User: The target is an Asp23/Gls24 family envelope stress response protein, or one domain of it: MAELKRIAGALGEIFISEKAIAQICAKVISEQEGLRTPKQAREGTGLWSTLAKAVKGNGVEVTKEDAKLIIKLSLFAKYGVQINEAAQKAIKEIKARVKELAALEIDEVLVEITGIVK

The starting design is an 87-residue minibinder: NNYTIQAPIGDPASQAPGQRSELVVRIPSPPELRNDPEYRRLVRKLERALVRYVIENNRLPADSPEMRRLADQVEDAADELDDFLNQ

Backbone model:
Amino acid sequence: MAELKRIAGALGEIFISEKAIAQICAKVISEQEGLRTPKQAREGTGLWSTLAKAVKGNGVEVTKEDAKLIIKLSLFAKYGVQINEAAQKAIKEIKARVKELAALEIDEVLVEITGIVK
Amino acid sequence: NNYTIQAPIGDPASQAPGQRSELVVRIPSPPELRNDPEYRRLVRKLERALVRYVIENNRLPADSPEMRRLADQVEDAADELDDFLNQ
Repeated sequence: MAELKRIAGALGEIFISEKAIAQICAKVISEQEGLRTPKQAREGTGLWSTLAKAVKGNGVEVTKEDAKLIIKLSLFAKYGVQINEAAQKAIKEIKARVKELAALEIDEVLVEITGIVK
Repeated sequence: NNYTIQAPIGDPASQAPGQRSELVVRIPSPPELRNDPEYRRLVRKLERALVRYVIENNRLPADSPEMRRLADQVEDAADELDDFLNQ
């Protein structure tokens, strides 16, 4: 979905796009100690760097279905990280930041573990 | 590539109704390799190893001997696929 929200202003309407939301999500993931975006994984070498190149949109896909905002994250986990705990923290921060910056509520998040990196 | 469905993220009792999150495993495939039989075999082997790692990671301390063994299995399967790609 290219347009998620319209905001009326003095100069007309302002649109909040899927790309803007995806960039917020990717930034949050990149700040997490135990998680890596595909862009970060591509900076390495070996299999995981190669596979990261096959992941679209830096691993964030934003979809709106039946008035629900759904986020799909494709990301890498660092070896030795409790993945479920790291994912919970990232999701909480993503929801908070998207609400703060775009006034949007995220209804569902799907986290895909694409690989495990050092 | 196929998904393998994992347990919900976090304790289901602690999640608000209607705000579910799920963790799954998915290995991306380049389009030109998607139908190569040997690539598919190796990717599925890697996928199975990664699934085991993720499932047990949810139950065990990440630094336990069992998790180290599972990490080694992921690395072995990953090395095998990497060797295939660099033939």

Where do they meet?

Model: A binder strand pairs with the target strand from Val109 to Ile113. The binder's helices cover target Leu47, Trp48, Ile116 and the stretch from Tyr79 to Ile83, while a binder loop reaches target Ala87, Gln88 and Ile91. All structures and binding effects here are computed, not measured.

User: The first mutant edits binder Gln19 to Lys, Leu23 to Phe and Ala78 to Gly. On the target, Gln19 grazes Lys95 and Asp107, Leu23 packs against Ile83, Val111 and Ile113, and Ala78 meets Leu47 and Trp48. Should it bind worse than the start?

Model: No, it is predicted to bind about the same. Phe23 trades target Ile113 for Asn84 and Ala87, Lys19 nears the like-charged Lys95, and Gly78 only brushes Leu47. Gains and losses may cancel, and the start remains the working design.

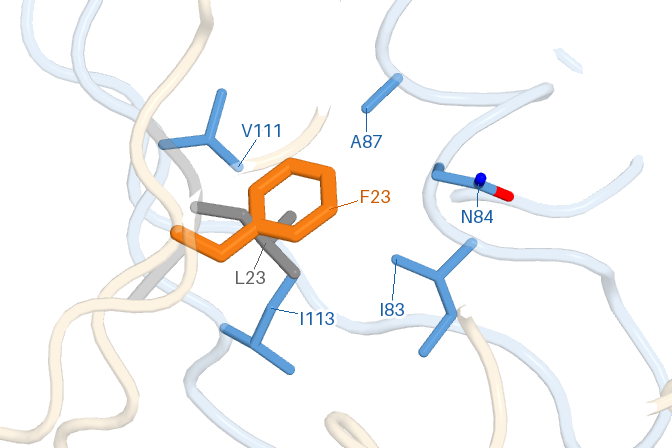
Leu23 to Phe by target Ile83, Ala87, Val111 and Ile113, with the old side chain gray, the new one orange and target residues blue. Dashes in these pictures mark polar contacts in a single prediction; the text goes by what most predictions agree on, which may be fewer bonds.

User: Next are Arg26 to Lys and Arg44 to Asp. Arg26 forms a salt bridge with target Glu112 near Lys72, while Arg44 has no stable contact. Is binding preserved, improved or reduced?

Model: Preserved, by prediction, and neither edit is kept. Lys26 loses the bridge but holds its backbone bond to target Ile113, and Asp44 stays clear, so the bridge seems dispensable.

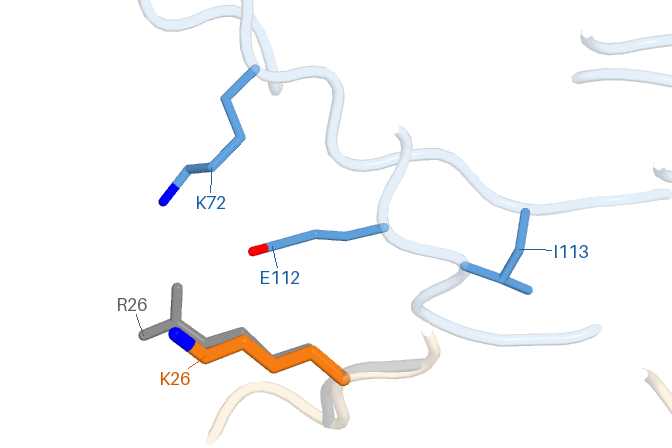
Arg26 to Lys by target Lys72, Glu112 and Ile113.

User: Ser21 lightly touches target Ile91 and Val109. Summarise the consequence of Ser21 to Gln.

Model: Predicted binding is enhanced, and this becomes the working design. Gln21 rests on target Ile91 and hydrogen-bonds to Lys95, probably because it spans a gap that serine cannot.

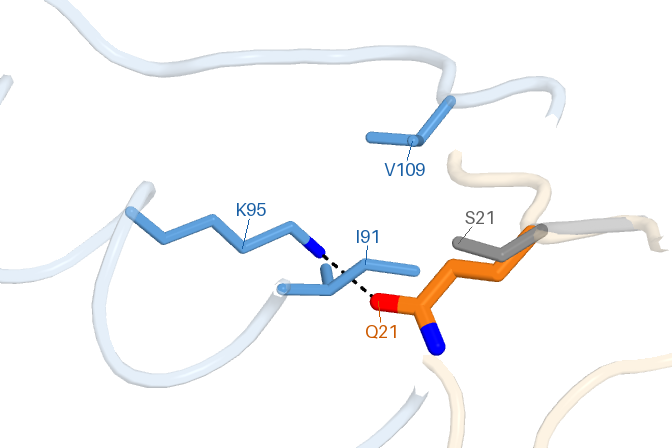
Ser21 to Gln by target Ile91, Lys95 and Val109.

User: Take Gly10 to Ile, Gly18 to Leu and Leu46 to Gly. Gly10's backbone bonds to target Asn84, Gly18 skims Lys68 and Asp107, and Leu46 lies against Trp48. Should this bind worse than the working design?

Model: Yes, far worse in the prediction. None of the new residues holds a contact. Bulk may strain the glycine loop, and glycine may weaken the helix, but the effects cannot be separated.

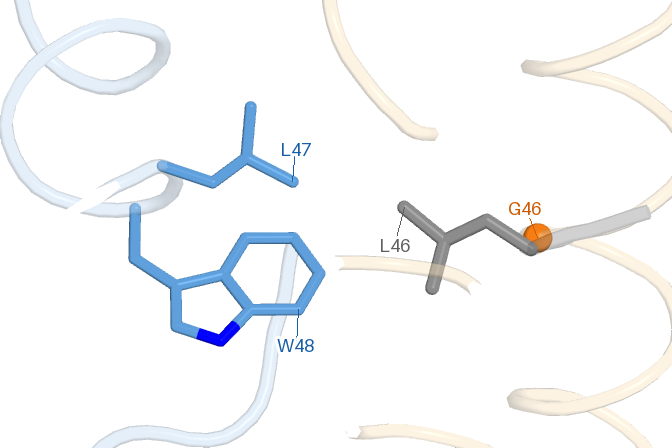
Leu46 to Gly by target Leu47 and Trp48.

User: Leu50 sits on target Ile116, and Leu81 on target Leu47. How does binding respond to Leu50 to Phe with Leu81 to Arg?

Model: It is predicted to fall sharply. Phe50 spreads across target Ile113 to Ile116 and Arg81 still meets Leu47, so the contacts do not explain it. Crowding, or charge on a hydrophobic patch, could be responsible.

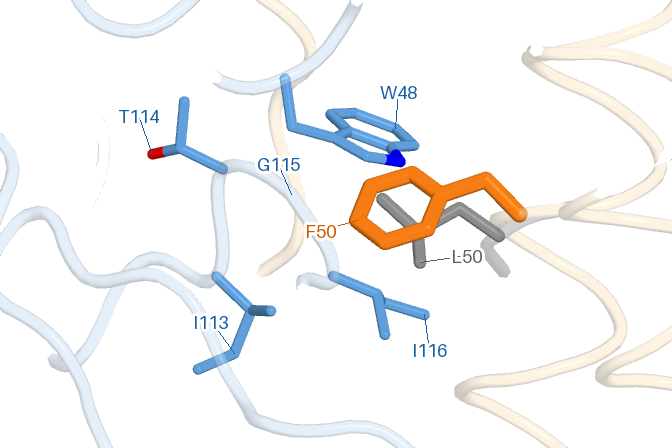
Leu50 to Phe by target Trp48 and Ile113 to Ile116.

User: Summarise Leu23 to Ser, Val24 to Leu and Leu46 to Met. Leu23 touches target Ile113, Val24 pairs with the backbone of Val111 and Ile113, and Leu46 touches Trp48.

Model: Predicted binding is greatly reduced. The binder shifts, and Ser23 and Leu24 only graze the target strand, although Met46 reaches Leu47 and Trp48. Lost strand pairing is the likely cause.

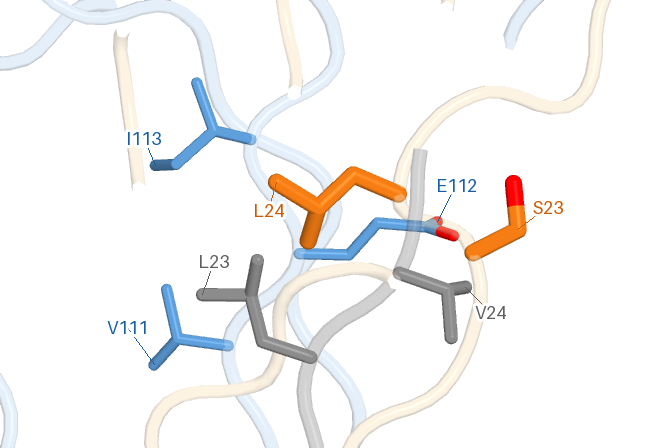
Val24 to Leu and Leu23 to Ser by target Val111 to Ile113, with the old binder laid onto the new pose.

User: Tyr53 nestles against target Tyr79, Ile83 and Ile116, while Glu75 touches Tyr79 and forms a salt bridge with Lys118. Should Tyr53 to Phe with Glu75 to His bind worse?

Model: No, the prediction is about level, so the working design stands. Phe53 keeps the same partners, suggesting that the ring matters more than the hydroxyl. His75 instead meets target Trp48 and bonds to Ile116's backbone.

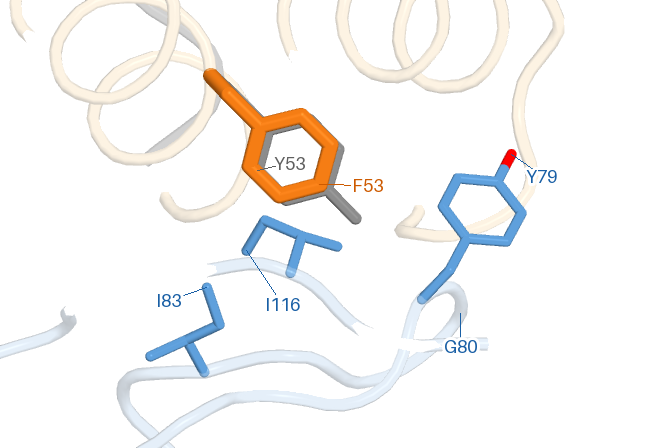
Tyr53 to Phe by target Tyr79, Gly80, Ile83 and Ile116.

User: Glu22 and Val24 pair with the target strand, and Val24 also touches its Leu110 and Glu112. Do Glu22 to Phe and Val24 to Ile preserve, improve or reduce binding?

Model: They reduce predicted binding. Both positions keep their contacts, leaving no local explanation, though binder Tyr3 and Gln21 lose hydrogen bonds to target Glu112 and Lys95.

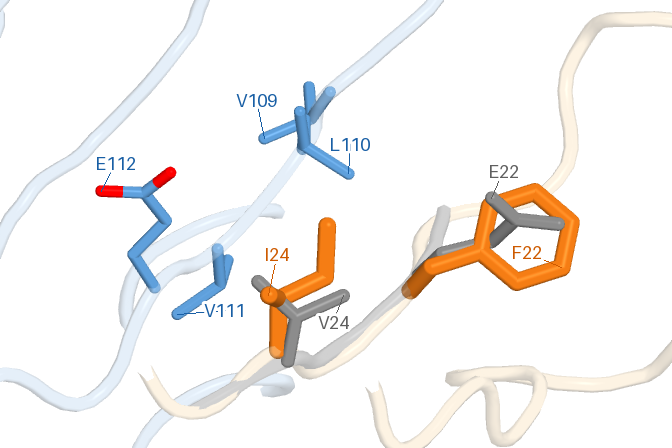
Val24 to Ile and Glu22 to Phe by target Val109 to Glu112.

User: Asn57 hydrogen-bonds with target Val81, Gln82 and Ile83, and packs against Ile83. Summarise Asn57 to Gln.

Model: Computed binding is reduced. Gln57 keeps the bonds to target Val81 and Ile83, but loses the Gln82 bond and leans on Gln82 instead of Ile83. The extra methylene probably spoils a close fit.

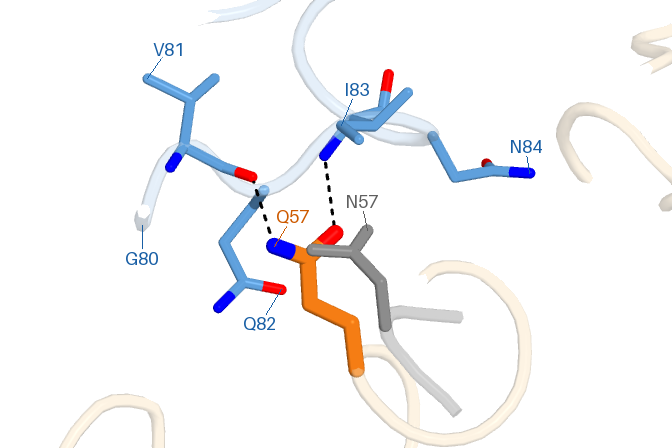
Asn57 to Gln by target Gly80 to Asn84.

User: Asp11 just brushes target Gln88. Should Asp11 to Glu bind worse?

Model: No, similar binding is expected, and the edit is dropped. Glu11 is equally peripheral and carries the same charge.

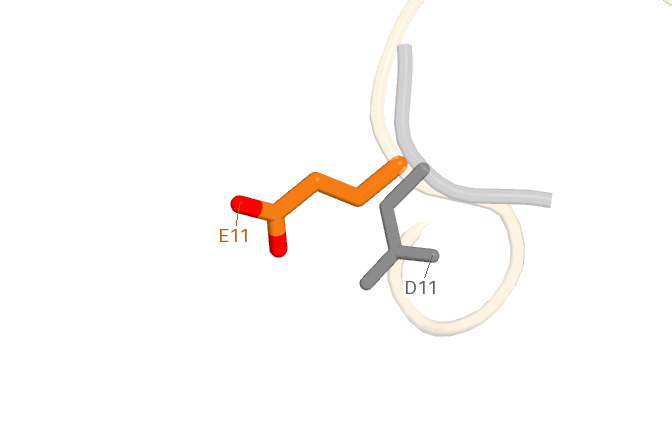
Asp11 to Glu, with no target residue close enough to draw.

User: Gly18 skims target Lys68 and Asp107, and Asp82 rests on target Leu47. What happens with Gly18 to Tyr and Asp82 to Val?

Model: Predicted binding drops steeply. Val82 adds target Leu51, while Tyr18 makes no lasting contact. Both mutants replacing Gly18 fare badly, hinting that the loop needs glycine, though neither isolates it.

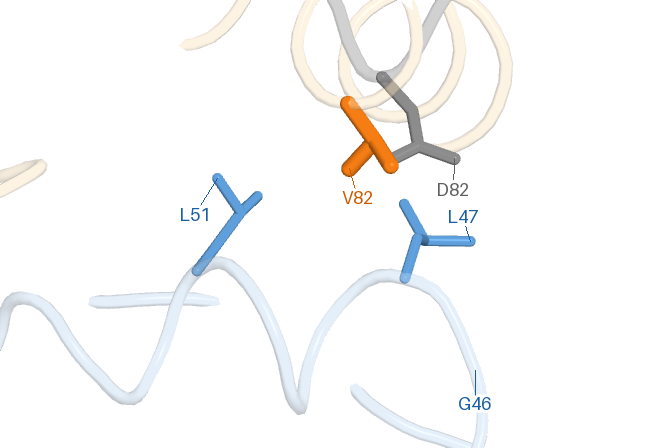
Asp82 to Val by target Gly46, Leu47 and Leu51.

User: Summarise Leu46 to Phe alone, where the leucine lies against target Trp48.

Model: Predicted binding is essentially unaltered, so leucine stays. Phe46 keeps target Trp48 and gains Leu51, which binder Pro28 loses, so the ring may simply redistribute packing.

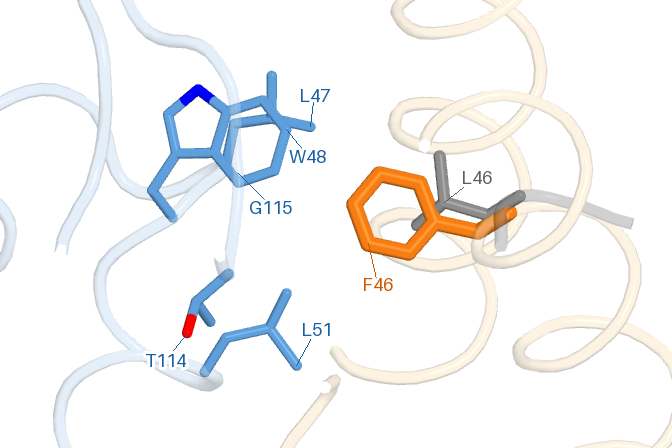
Leu46 to Phe by target Leu47, Trp48 and Leu51.

User: Should Asp82 to Lys, at the contact with target Leu47, bind worse?

Model: No, it is modelled as about equal and is not kept. Lys82 touches target Gly46 and Leu47. Neither is charged, which may be why reversing the charge matters little.

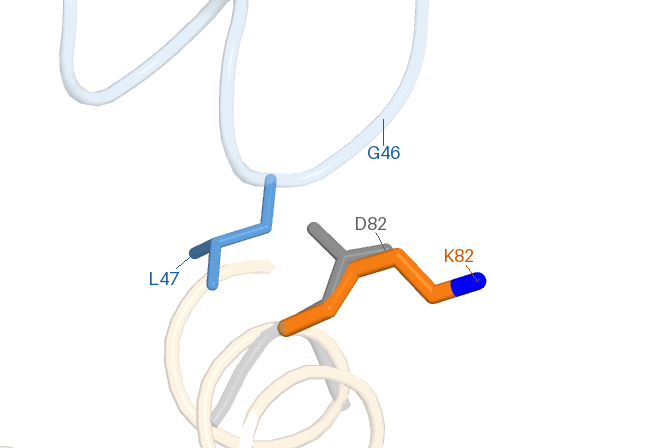
Asp82 to Lys by target Gly46 and Leu47.

User: Now combine Arg26 to Lys with Ala78 to Gly. Arg26 has its salt bridge with target Glu112, and Ala78 touches target Trp48. Is binding preserved, improved or reduced?

Model: Improved, by prediction, and both edits join the working design. Lys26 loses the bridge but adds a backbone bond to target Thr114, while Gly78 grazes Leu47. Smaller residues may let the binder settle, but each appeared in a neutral mutant earlier, so context seems to matter.

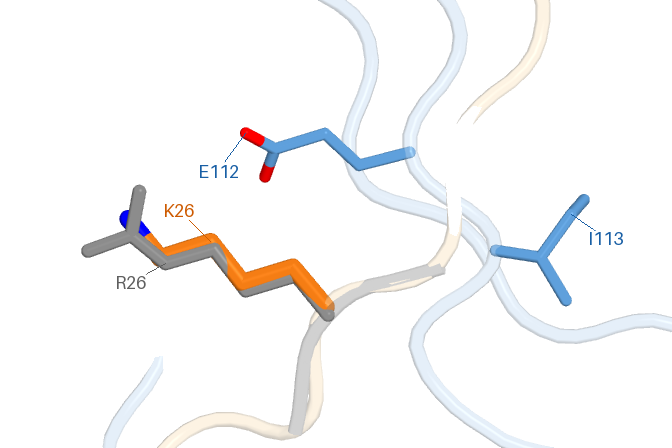
Arg26 to Lys by target Glu112 and Ile113.

User: Gln19 now bonds to the backbone of target Ile106 and touches Asp107. Summarise Gln19 to Lys.

Model: Computed binding is about unaltered, and the working design stands. Lys19 gains a salt bridge with target Asp107, perhaps offset by losing the Ile106 bond and binder Arg20's backbone pairing with Asp107.

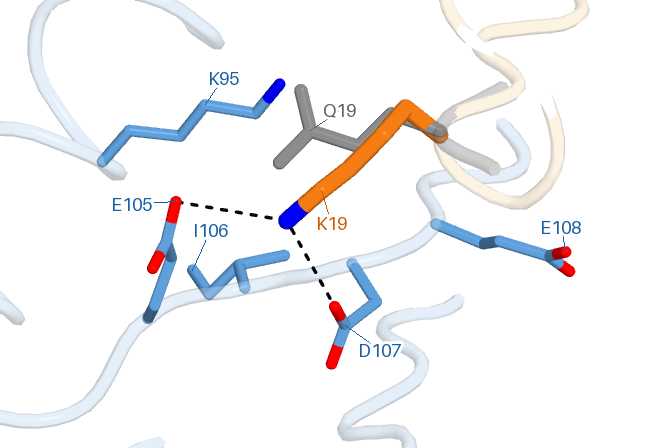
Gln19 to Lys by target Lys95, Ile106 and Asp107.

User: Leu85 lightly touches target Leu47 and Thr50. Should Leu85 to Lys bind worse?

Model: Yes, it is predicted to be worse. Lys85 settles on target Thr50 and leaves Leu47. A charge may suit this hydrophobic edge poorly, although lysine is tolerated at binder position 82.

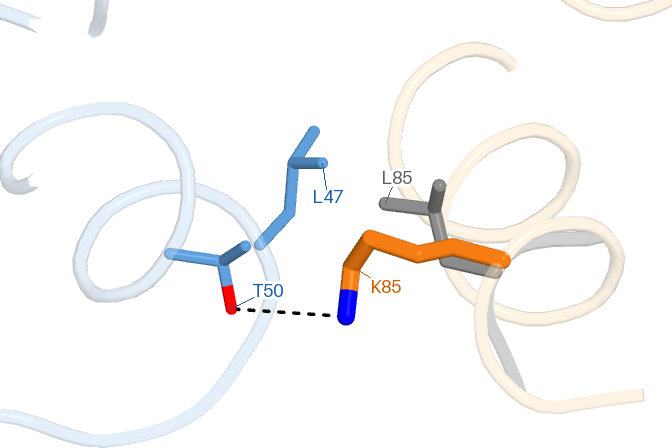
Leu85 to Lys by target Leu47 and Thr50.

User: Ile9 packs against target Ala87, Gln88, Ile91 and Val111. What does Ile9 to Val do?

Model: Predicted binding is preserved, and isoleucine stays. Val9 misses target Val111 but keeps the rest, which apparently suffices.

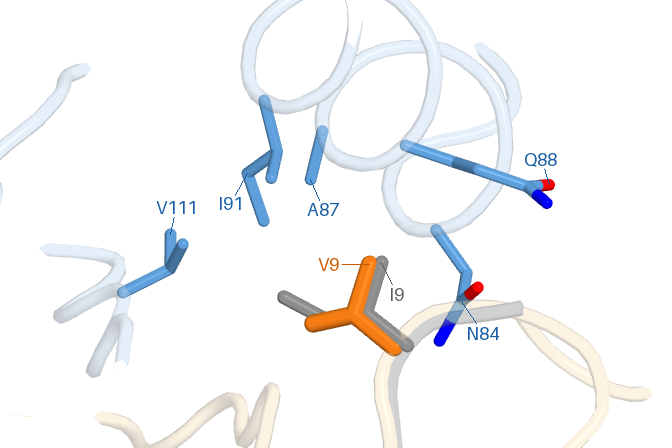
Ile9 to Val by target Ala87, Gln88, Ile91 and Val111.

User: Summarise Gln6 to Arg, Gln19 to Lys and Tyr39 to Phe. Gln6 has no stable contact, Gln19 meets target Ile106 and Asp107, and Tyr39 grazes target Leu51.

Model: Predicted binding is enhanced, and all three are kept. None holds a target contact, but the binder shifts and its Ile9 moves onto target Ile83, Asn84 and Ile113. The benefit is probably indirect, and no single edit can be credited.

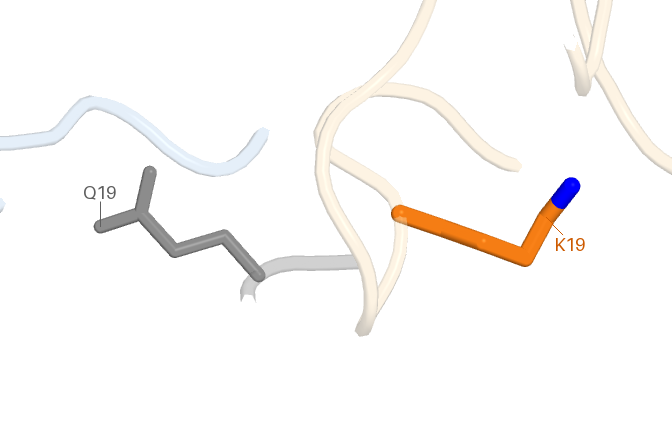
Gln19 to Lys, with the old binder laid onto the new pose and no target residue close enough to draw.

User: Which design is best overall?

Model: That one, carrying Arg6, Lys19, Gln21, Lys26, Phe39 and Gly78: NNYTIRAPIGDPASQAPGKRQELVVKIPSPPELRNDPEFRRLVRKLERALVRYVIENNRLPADSPEMRRLADQVEDAGDELDDFLNQ

It is predicted to bind far better than the start, with a confidently modelled interface. Its strand has slid along the target's, so Glu22 pairs with target Val111 and Ile113, and Gln21 bonds to target Asn84.

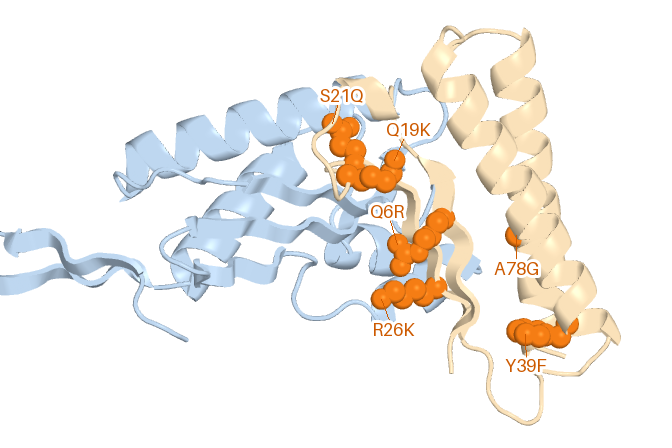
The final complex, with the target pale blue, the binder pale orange and side chains that differ from the start as orange spheres.

User: What does this target want from a binder?

Model: The predictions favor backbone pairing with target Val111 and Ile113, with binder Gln21 reaching the adjacent helix, a hydrophobic residue at 23 and valine at 24. They favor an aliphatic side chain at binder position 9, an aromatic ring at 53 against target Tyr79 and Ile116, and the short amide of Asn57 against target Val81 to Ile83. Binder Leu50, Leu81 and Leu85 suit the hydrophobic surface around target Leu47, Trp48 and Ile116. Position 46 accepts leucine or phenylalanine, position 82 takes either charge, and salt bridges appear optional.

The predictions disfavor lengthening Asn57 or putting lysine at 85. With less certainty, because the edits come in groups, they also disfavor replacing the loop glycines, altering positions 22 to 24 in combination, putting glycine at 46, and enlarging Leu50 while charging position 81.